Mutating a minibinder against an archaeal DUF1699 domain-containing protein

Target sequence: MKVFKAKRKEDMIAHIREGFTDAEVYITLRPCIDIVVELLENGPNLATIYCPPSLYKLTSDRVRHALEKVGISLEPMGGGAGRPRVYSENDVVEIRKLQKLGHSITRISKELGIPRRTIYYLLRDEDLGTRQP

Starting binder: MSERKKELAKKMKKVYKFIQKALDFIEKGEGIEKILKETEELLKELEEIMKELENTDPREFRIFKFAYTILKDLYEEMKKLQ

This is the structural model for those sequences.
Amino acid sequence: MKVFKAKRKEDMIAHIREGFTDAEVYITLRPCIDIVVELLENGPNLATIYCPPSLYKLTSDRVRHALEKVGISLEPMGGGAGRPRVYSENDVVEIRKLQKLGHSITRISKELGIPRRTIYYLLRDEDLGTRQP
Amino acid sequence: MSERKKELAKKMKKVYKFIQKALDFIEKGEGIEKILKETEELLKELEEIMKELENTDPREFRIFKFAYTILKDLYEEMKKLQ
């Protein structure tokens, strides 16, 4: 199993670009689009991505769906990584729950008392990893 | 690296930047009609690239299929906003 530990996305990507042959990897950042693309480009045998349970829970449904379509498993492993919070992990989980129930962002904003712009920002961060620790 | 592989790498970089652009439009709510048309055109292009790669380069196929799935999901979400 190959382990990629980094505090910054760009540092993790630089290590991934060195190339690896492992079927299993562990990453210490949330699986976001560009991290996954780099793993696929530089790991020809990649089958499973592991990450901390807290980051696993925060991985976007779009990334999960795309990983499933290309036959890559995403699994939680180890203890959760601490991350600085502007909003709690519970807020993001509640937003995702209401999205799965078909609620609009406007309705989610009213139900949770979170501004629409903040909801969009939190969901964009999950896909792109712009605020990872 | 073949000229085709260099072309595909450039295309993937453009797709990633376009996904960032589409996410920005969802956040701001501006210009949705133009971004929808551009997204539809890009999806059709990716489908042709994937048909080419499916039996010729399975590694590149997986990379493009990952990006395609992301973009397709975004497209369907943007359609619901309009």

Every structure and binding outcome here was computed, and nothing was measured experimentally.

1. The first variant was Y16->M/I63->F/K65->R. Binder Y16 had contacted target I33 and hydrogen-bonded to D34, I63 had rested against target L40 and E41, and K65 against target K69 and V70. The combination underperformed in silico. M16 traded D34 for target V37, which F63 also reached, while R65 kept a hydrogen bond to the backbone of target K69 but sat near its positive charge. Repulsion or the lost D34 bond may have contributed. The starting design remained the baseline.

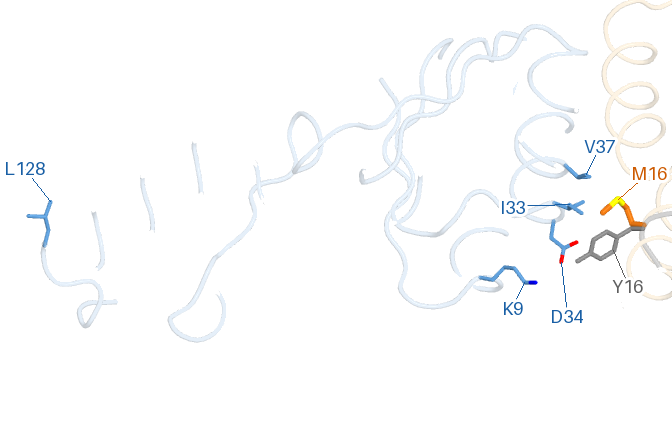
Y16->M near target K9, I33, D34, V37 and L128, with the old side chain gray, the new one orange and target residues blue. Throughout, dashed lines are the polar contacts of just the one model drawn; a bond that most other predictions lack is treated as absent in the text.

2. Q20->F replaced a helix 1 glutamine that had touched target L128. This mutation was predicted to boost binding and became the baseline. F20 lay against target I33 and D34, and binder Y16 exchanged its hydrogen bond to D34 for contact with target V37. The ring probably covered the nonpolar surface around I33 better than glutamine could.

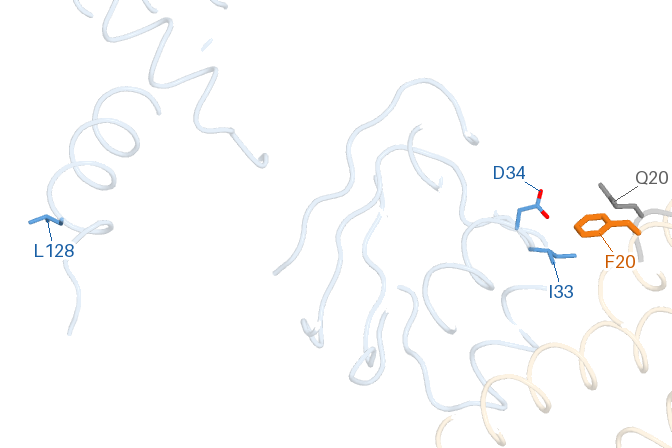
Q20->F with target I33, D34 and L128.

3. Y16->L/I63->V/I70->V shrank binder side chains that had touched target I33 and V37, L40 and E41, and I33, R62 and A66, respectively. The variant outperformed the baseline in silico and replaced it. L16 retained target V37, V63 kept its partners, and V70 held only target I33. Binder M12 gained target V37, and F66 gained I33. Smaller side chains may have let the helices settle better, though no single mutation could be credited.

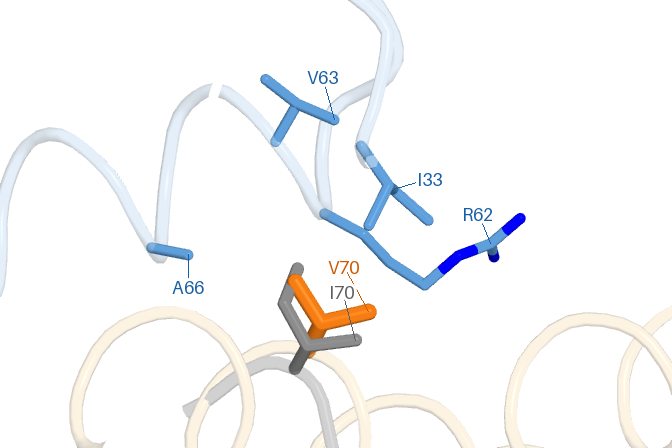
Binder I70->V with target I33, R62, V63 and A66.

4. In L23->F/L74->F/E77->D, all the original residues lay near target R62: L23 grazed it and I33, L74 rested on it, and E77 formed a salt bridge with it. The set was predicted to diminish binding and was dropped. The R62 contacts all persisted, including the salt bridge through D77, so they offered little explanation.

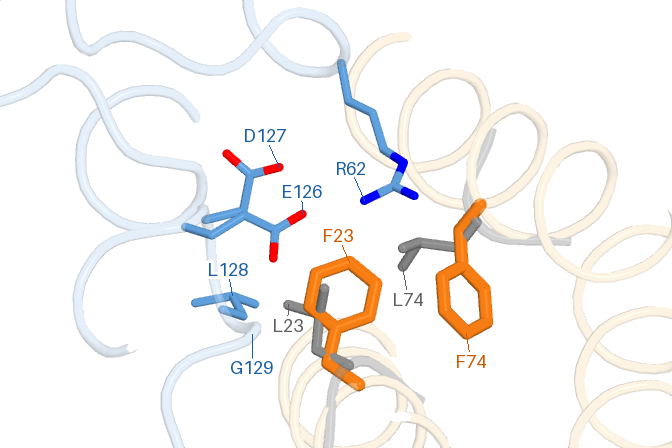
L23->F/L74->F with target R62, E126, D127, L128 and G129, the old binder superimposed on the new pose.

5. L23->E/F66->K/E77->I changed the peripheral L23, the salt-bridging E77, and F66 on helix 3, which had nestled among target I33, V36, V37, L40, A66 and L67. It was predicted to be severely damaging, and the binder could no longer be placed reliably. Putting a charge into that hydrophobic patch was a plausible cause, although the other mutations could have added to the loss.

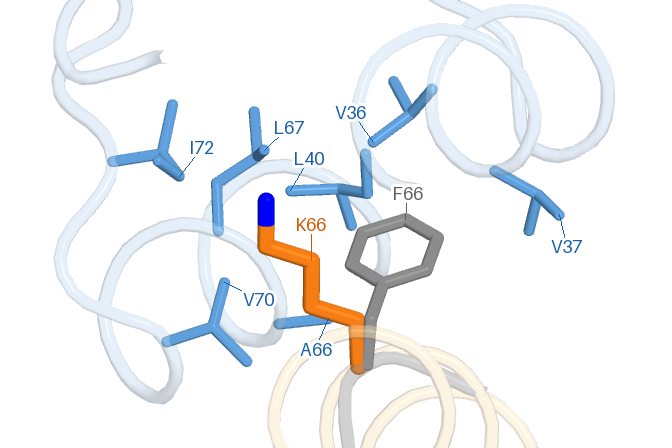
F66->K with target V36, V37, L40, A66, L67, V70 and I72, the variant superimposed on the earlier design's pose.

6. Next came I19->E/R62->M/V63->F. Binder I19 had brushed target I33, and binder V63 had contacted L40 and E41. Binder R62 had touched target L40 and V70 and hydrogen-bonded to the backbone of the loop residues G43 and L46. The variant underperformed badly in silico, with no dependable binding arrangement. Methionine cannot make those side-chain hydrogen bonds, but a charge near I33 or crowding by F63 might also have mattered.

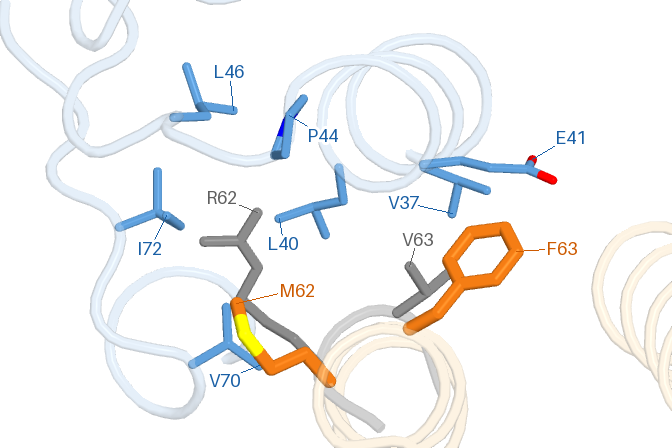
Binder R62->M/V63->F with target V37, L40, E41, P44, L46, V70 and I72.

7. E48->A/E60->M/R62->K altered a helix 2 residue with no persistent target contact, a glutamate close to the like-charged target E41, and the loop-binding arginine. The combination was predicted to be tolerated, without displacing the baseline. Neither A48 nor M60 engaged the target, and K62 touched only target V70. Relief of charge repulsion may have offset the lost backbone bonds.

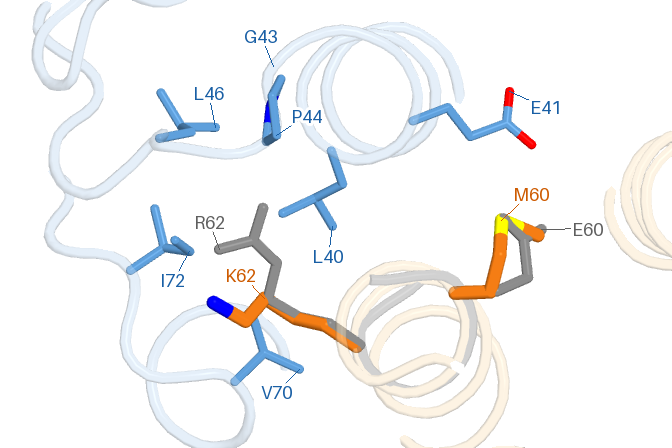
Binder R62->K/E60->M with target L40, E41, G43, P44, L46, V70 and I72.

8. F20->W/R62->K/D73->Y paired the same lysine substitution with two larger side chains. Binder F20 had rested on target D34, while D73 had contacted target R62 and hydrogen-bonded to H65. Binding was predicted to diminish sharply. W20 gained a hydrogen bond to target D34, but K62 made none to the loop, and Y73 lay against target D61, R62 and H65 without the H65 bond. Losing polar anchors on both sides of the hydrophobic patch may have outweighed the gain.

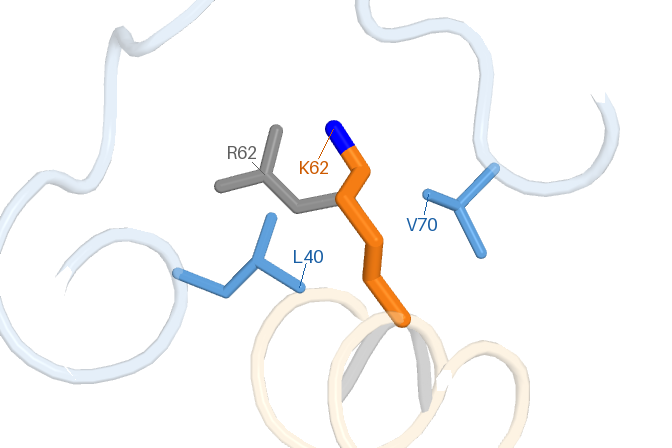
Binder R62->K with target L40 and V70, the old binder superimposed on the new pose.

9. R62->K was then made alone, replacing the binder arginine that bonded to target G43 and L46. It underperformed in silico and was not kept. Lysine again touched only target V70. Arginine's guanidinium group can donate hydrogen bonds to several backbone carbonyls at once, which probably suited this loop, and the companion mutations in variant 7 may have masked its loss.

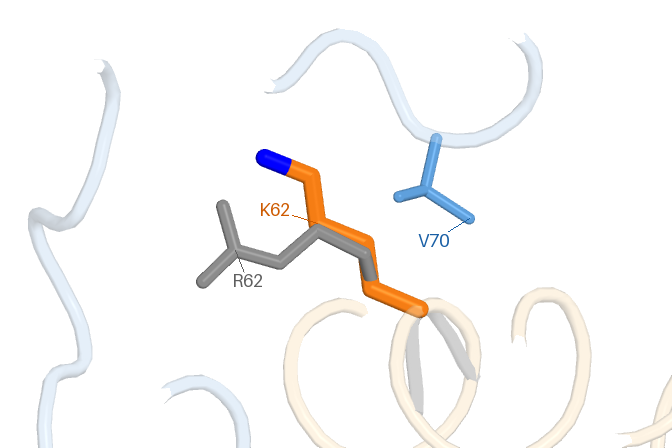
Binder R62->K with target V70, the old binder overlaid on the new pose.

10. F66->L put an aliphatic side chain in place of the ring lying between the target helices bearing V37 and A66. The mutation was predicted to be damaging. L66 kept the ring's partners and added target V70, and binder L16 and I19 made new contacts with I33. However, binder R62 lost target V70 and its bond to L46. Leucine may have filled the patch less fully and shifted the binder.

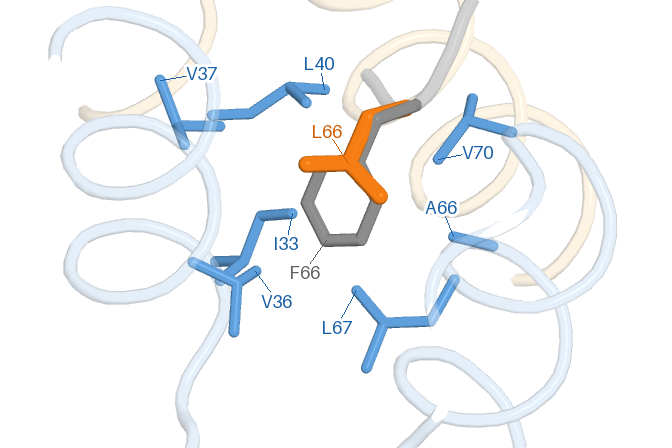
F66->L with target I33, V36, V37, L40, A66, L67 and V70.

11. Before L16->V/I19->W/T69->Y, binder L16 had contacted target V37, I19 had skimmed I33, and T69 had met H65, A66 and K69. The variant was predicted to be tolerated, and the baseline stood. V16 switched to target D34, W19 rested on I33, and Y69 kept A66 and K69 but lost H65. Positions 19 and 69 apparently had room for large rings, with no net benefit in this combination.

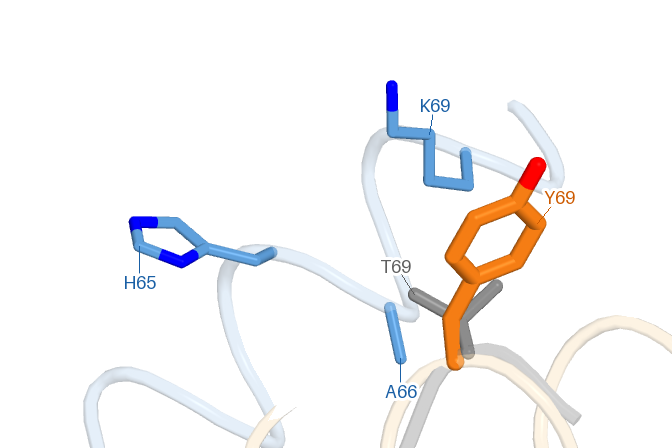
T69->Y with target H65, A66 and K69.

12. L23->M/V63->A/L74->F changed the two binder leucines near target R62 and the valine against target L40 and E41. This set was predicted to diminish binding. M23 only grazed target I33, F74 stayed on target R62, and A63 reached only E41. Binder R62 also lost contact with L40 and V70. Alanine may have left target L40 poorly covered, although L74->F had also been part of the unfavorable variant 4.

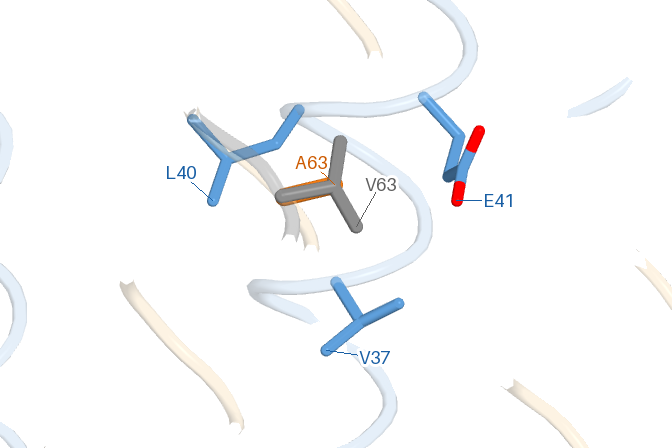
Binder V63->A with target V37, L40 and E41.

13. In A9->L/K44->R/R59->V, binder A9 and K44 had made no lasting target contact, while R59 had leaned on target P44. The combination was predicted to be advantageous and became the baseline. L9 reached target E41, V59 stayed on P44, and R44 still did not engage the target, while binder R62 lost its contact with L40. Added packing from leucine, or a compact nonpolar partner for the proline, could explain the gain.

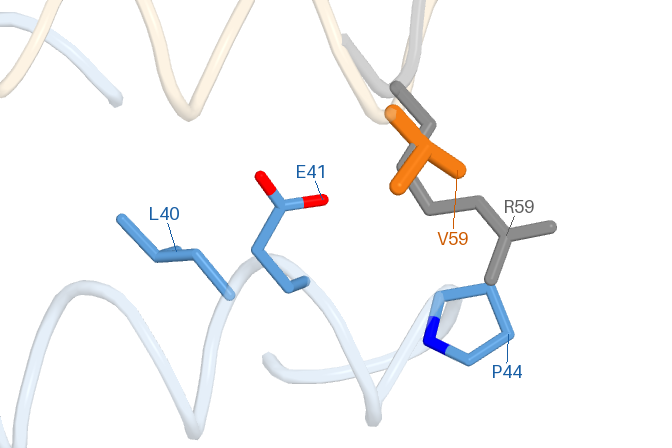
R59->V with target L40, E41 and P44.

14. K5->Y/L16->I/L74->T replaced binder residues that had, respectively, brushed target E41, contacted V37 and rested on R62. The variant was neutral in silico and was not adopted. Y5 remained marginal, I16 kept V37, and T74 drew back from target R62 as binder L23 made firmer contact with it. That exchange may have preserved the overall fit.

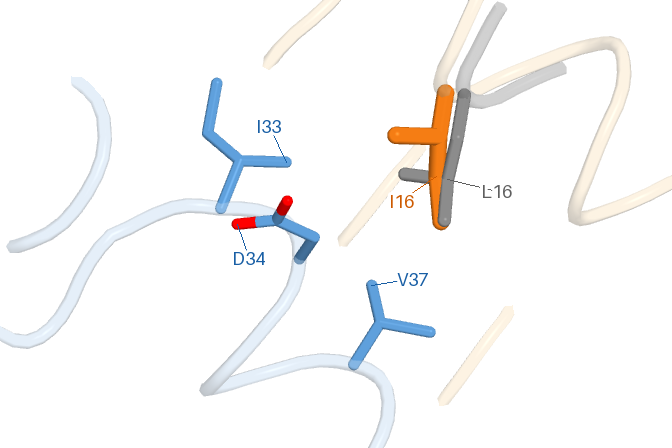
L16->I with target I33, D34 and V37.

15. F66->Y added just a hydroxyl to the binder ring surrounded by target I33, V36, V37, L40, A66 and L67. It was predicted to be highly damaging, and no credible bound orientation emerged. The patch probably offered the hydroxyl neither space nor a hydrogen-bond partner.

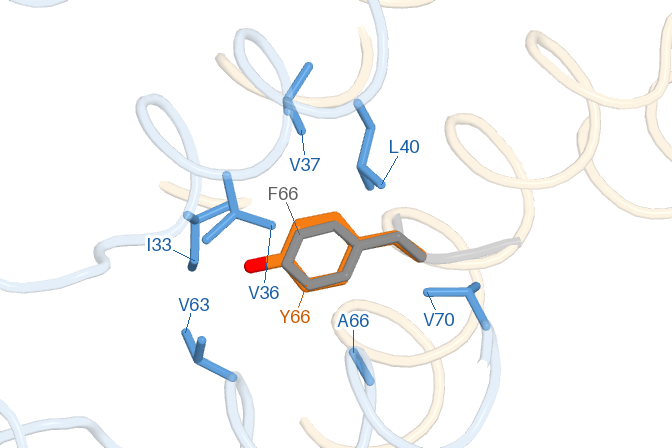
F66->Y with target I33, V36, V37, L40, V63, A66 and V70, the variant superimposed on the earlier design's pose.

16. L23->R/E60->W/F66->W changed the binder leucine bordering target I33 and R62, the glutamate near target E41, and the central phenylalanine. The variant fell far short of the baseline in silico and could not be positioned with confidence. Tryptophan may have been too large at position 66, but its effect was not isolated.

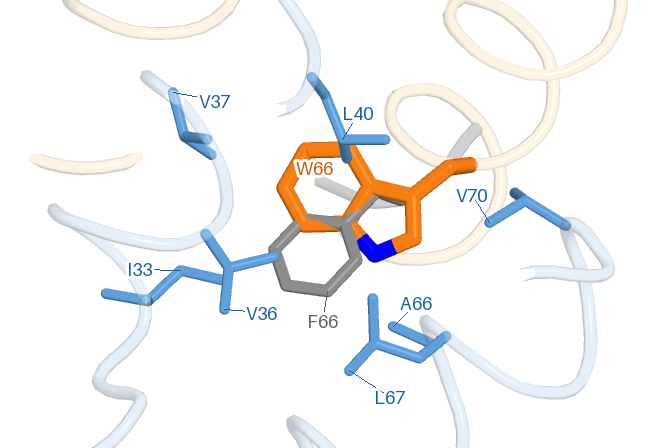
F66->W with target I33, V36, V37, L40, A66, L67 and V70.

The best design was variant 13, which carried A9->L/Y16->L/Q20->F/K44->R/R59->V/I63->V/I70->V. It far outperformed the starting binder in silico, with a confidently predicted interface.

Final binder: MSERKKELLKKMKKVLKFIFKALDFIEKGEGIEKILKETEELLRELEEIMKELENTDPVEFRVFKFAYTVLKDLYEEMKKLQ

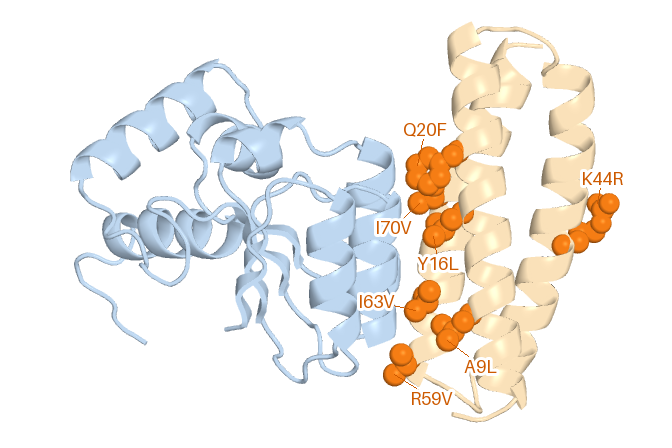
The final complex, with the target pale blue, the binder pale orange and side chains that differ from the start as orange spheres.

Overall, the predictions favored phenylalanine at binder position 66, set into the hydrophobic patch of target I33, V36, V37, L40, A66 and L67. Leucine and tyrosine each diminished predicted binding there, and lysine and tryptophan appeared only in strongly disfavored variants. Arginine was preferred over lysine at binder position 62, where it bonded to the backbone of target G43 and L46. Phenylalanine was preferred over glutamine at position 20, beside target D34.

Around these, the favored combinations used modest aliphatic side chains: binder L9 on target E41, L16 on V37, V59 on P44, V63 on L40 and E41, and V70 on I33. They also retained binder K65, D73 and E77, which made polar contacts with the target K69 backbone, H65 and R62, respectively, though none was tested alone. The predictions argued against polar groups in the central patch and against giving up the loop hydrogen bonds. More tentatively, since these came only in combinations, they disfavored phenylalanine or alanine at binder position 63, phenylalanine at 74, and replacing L23.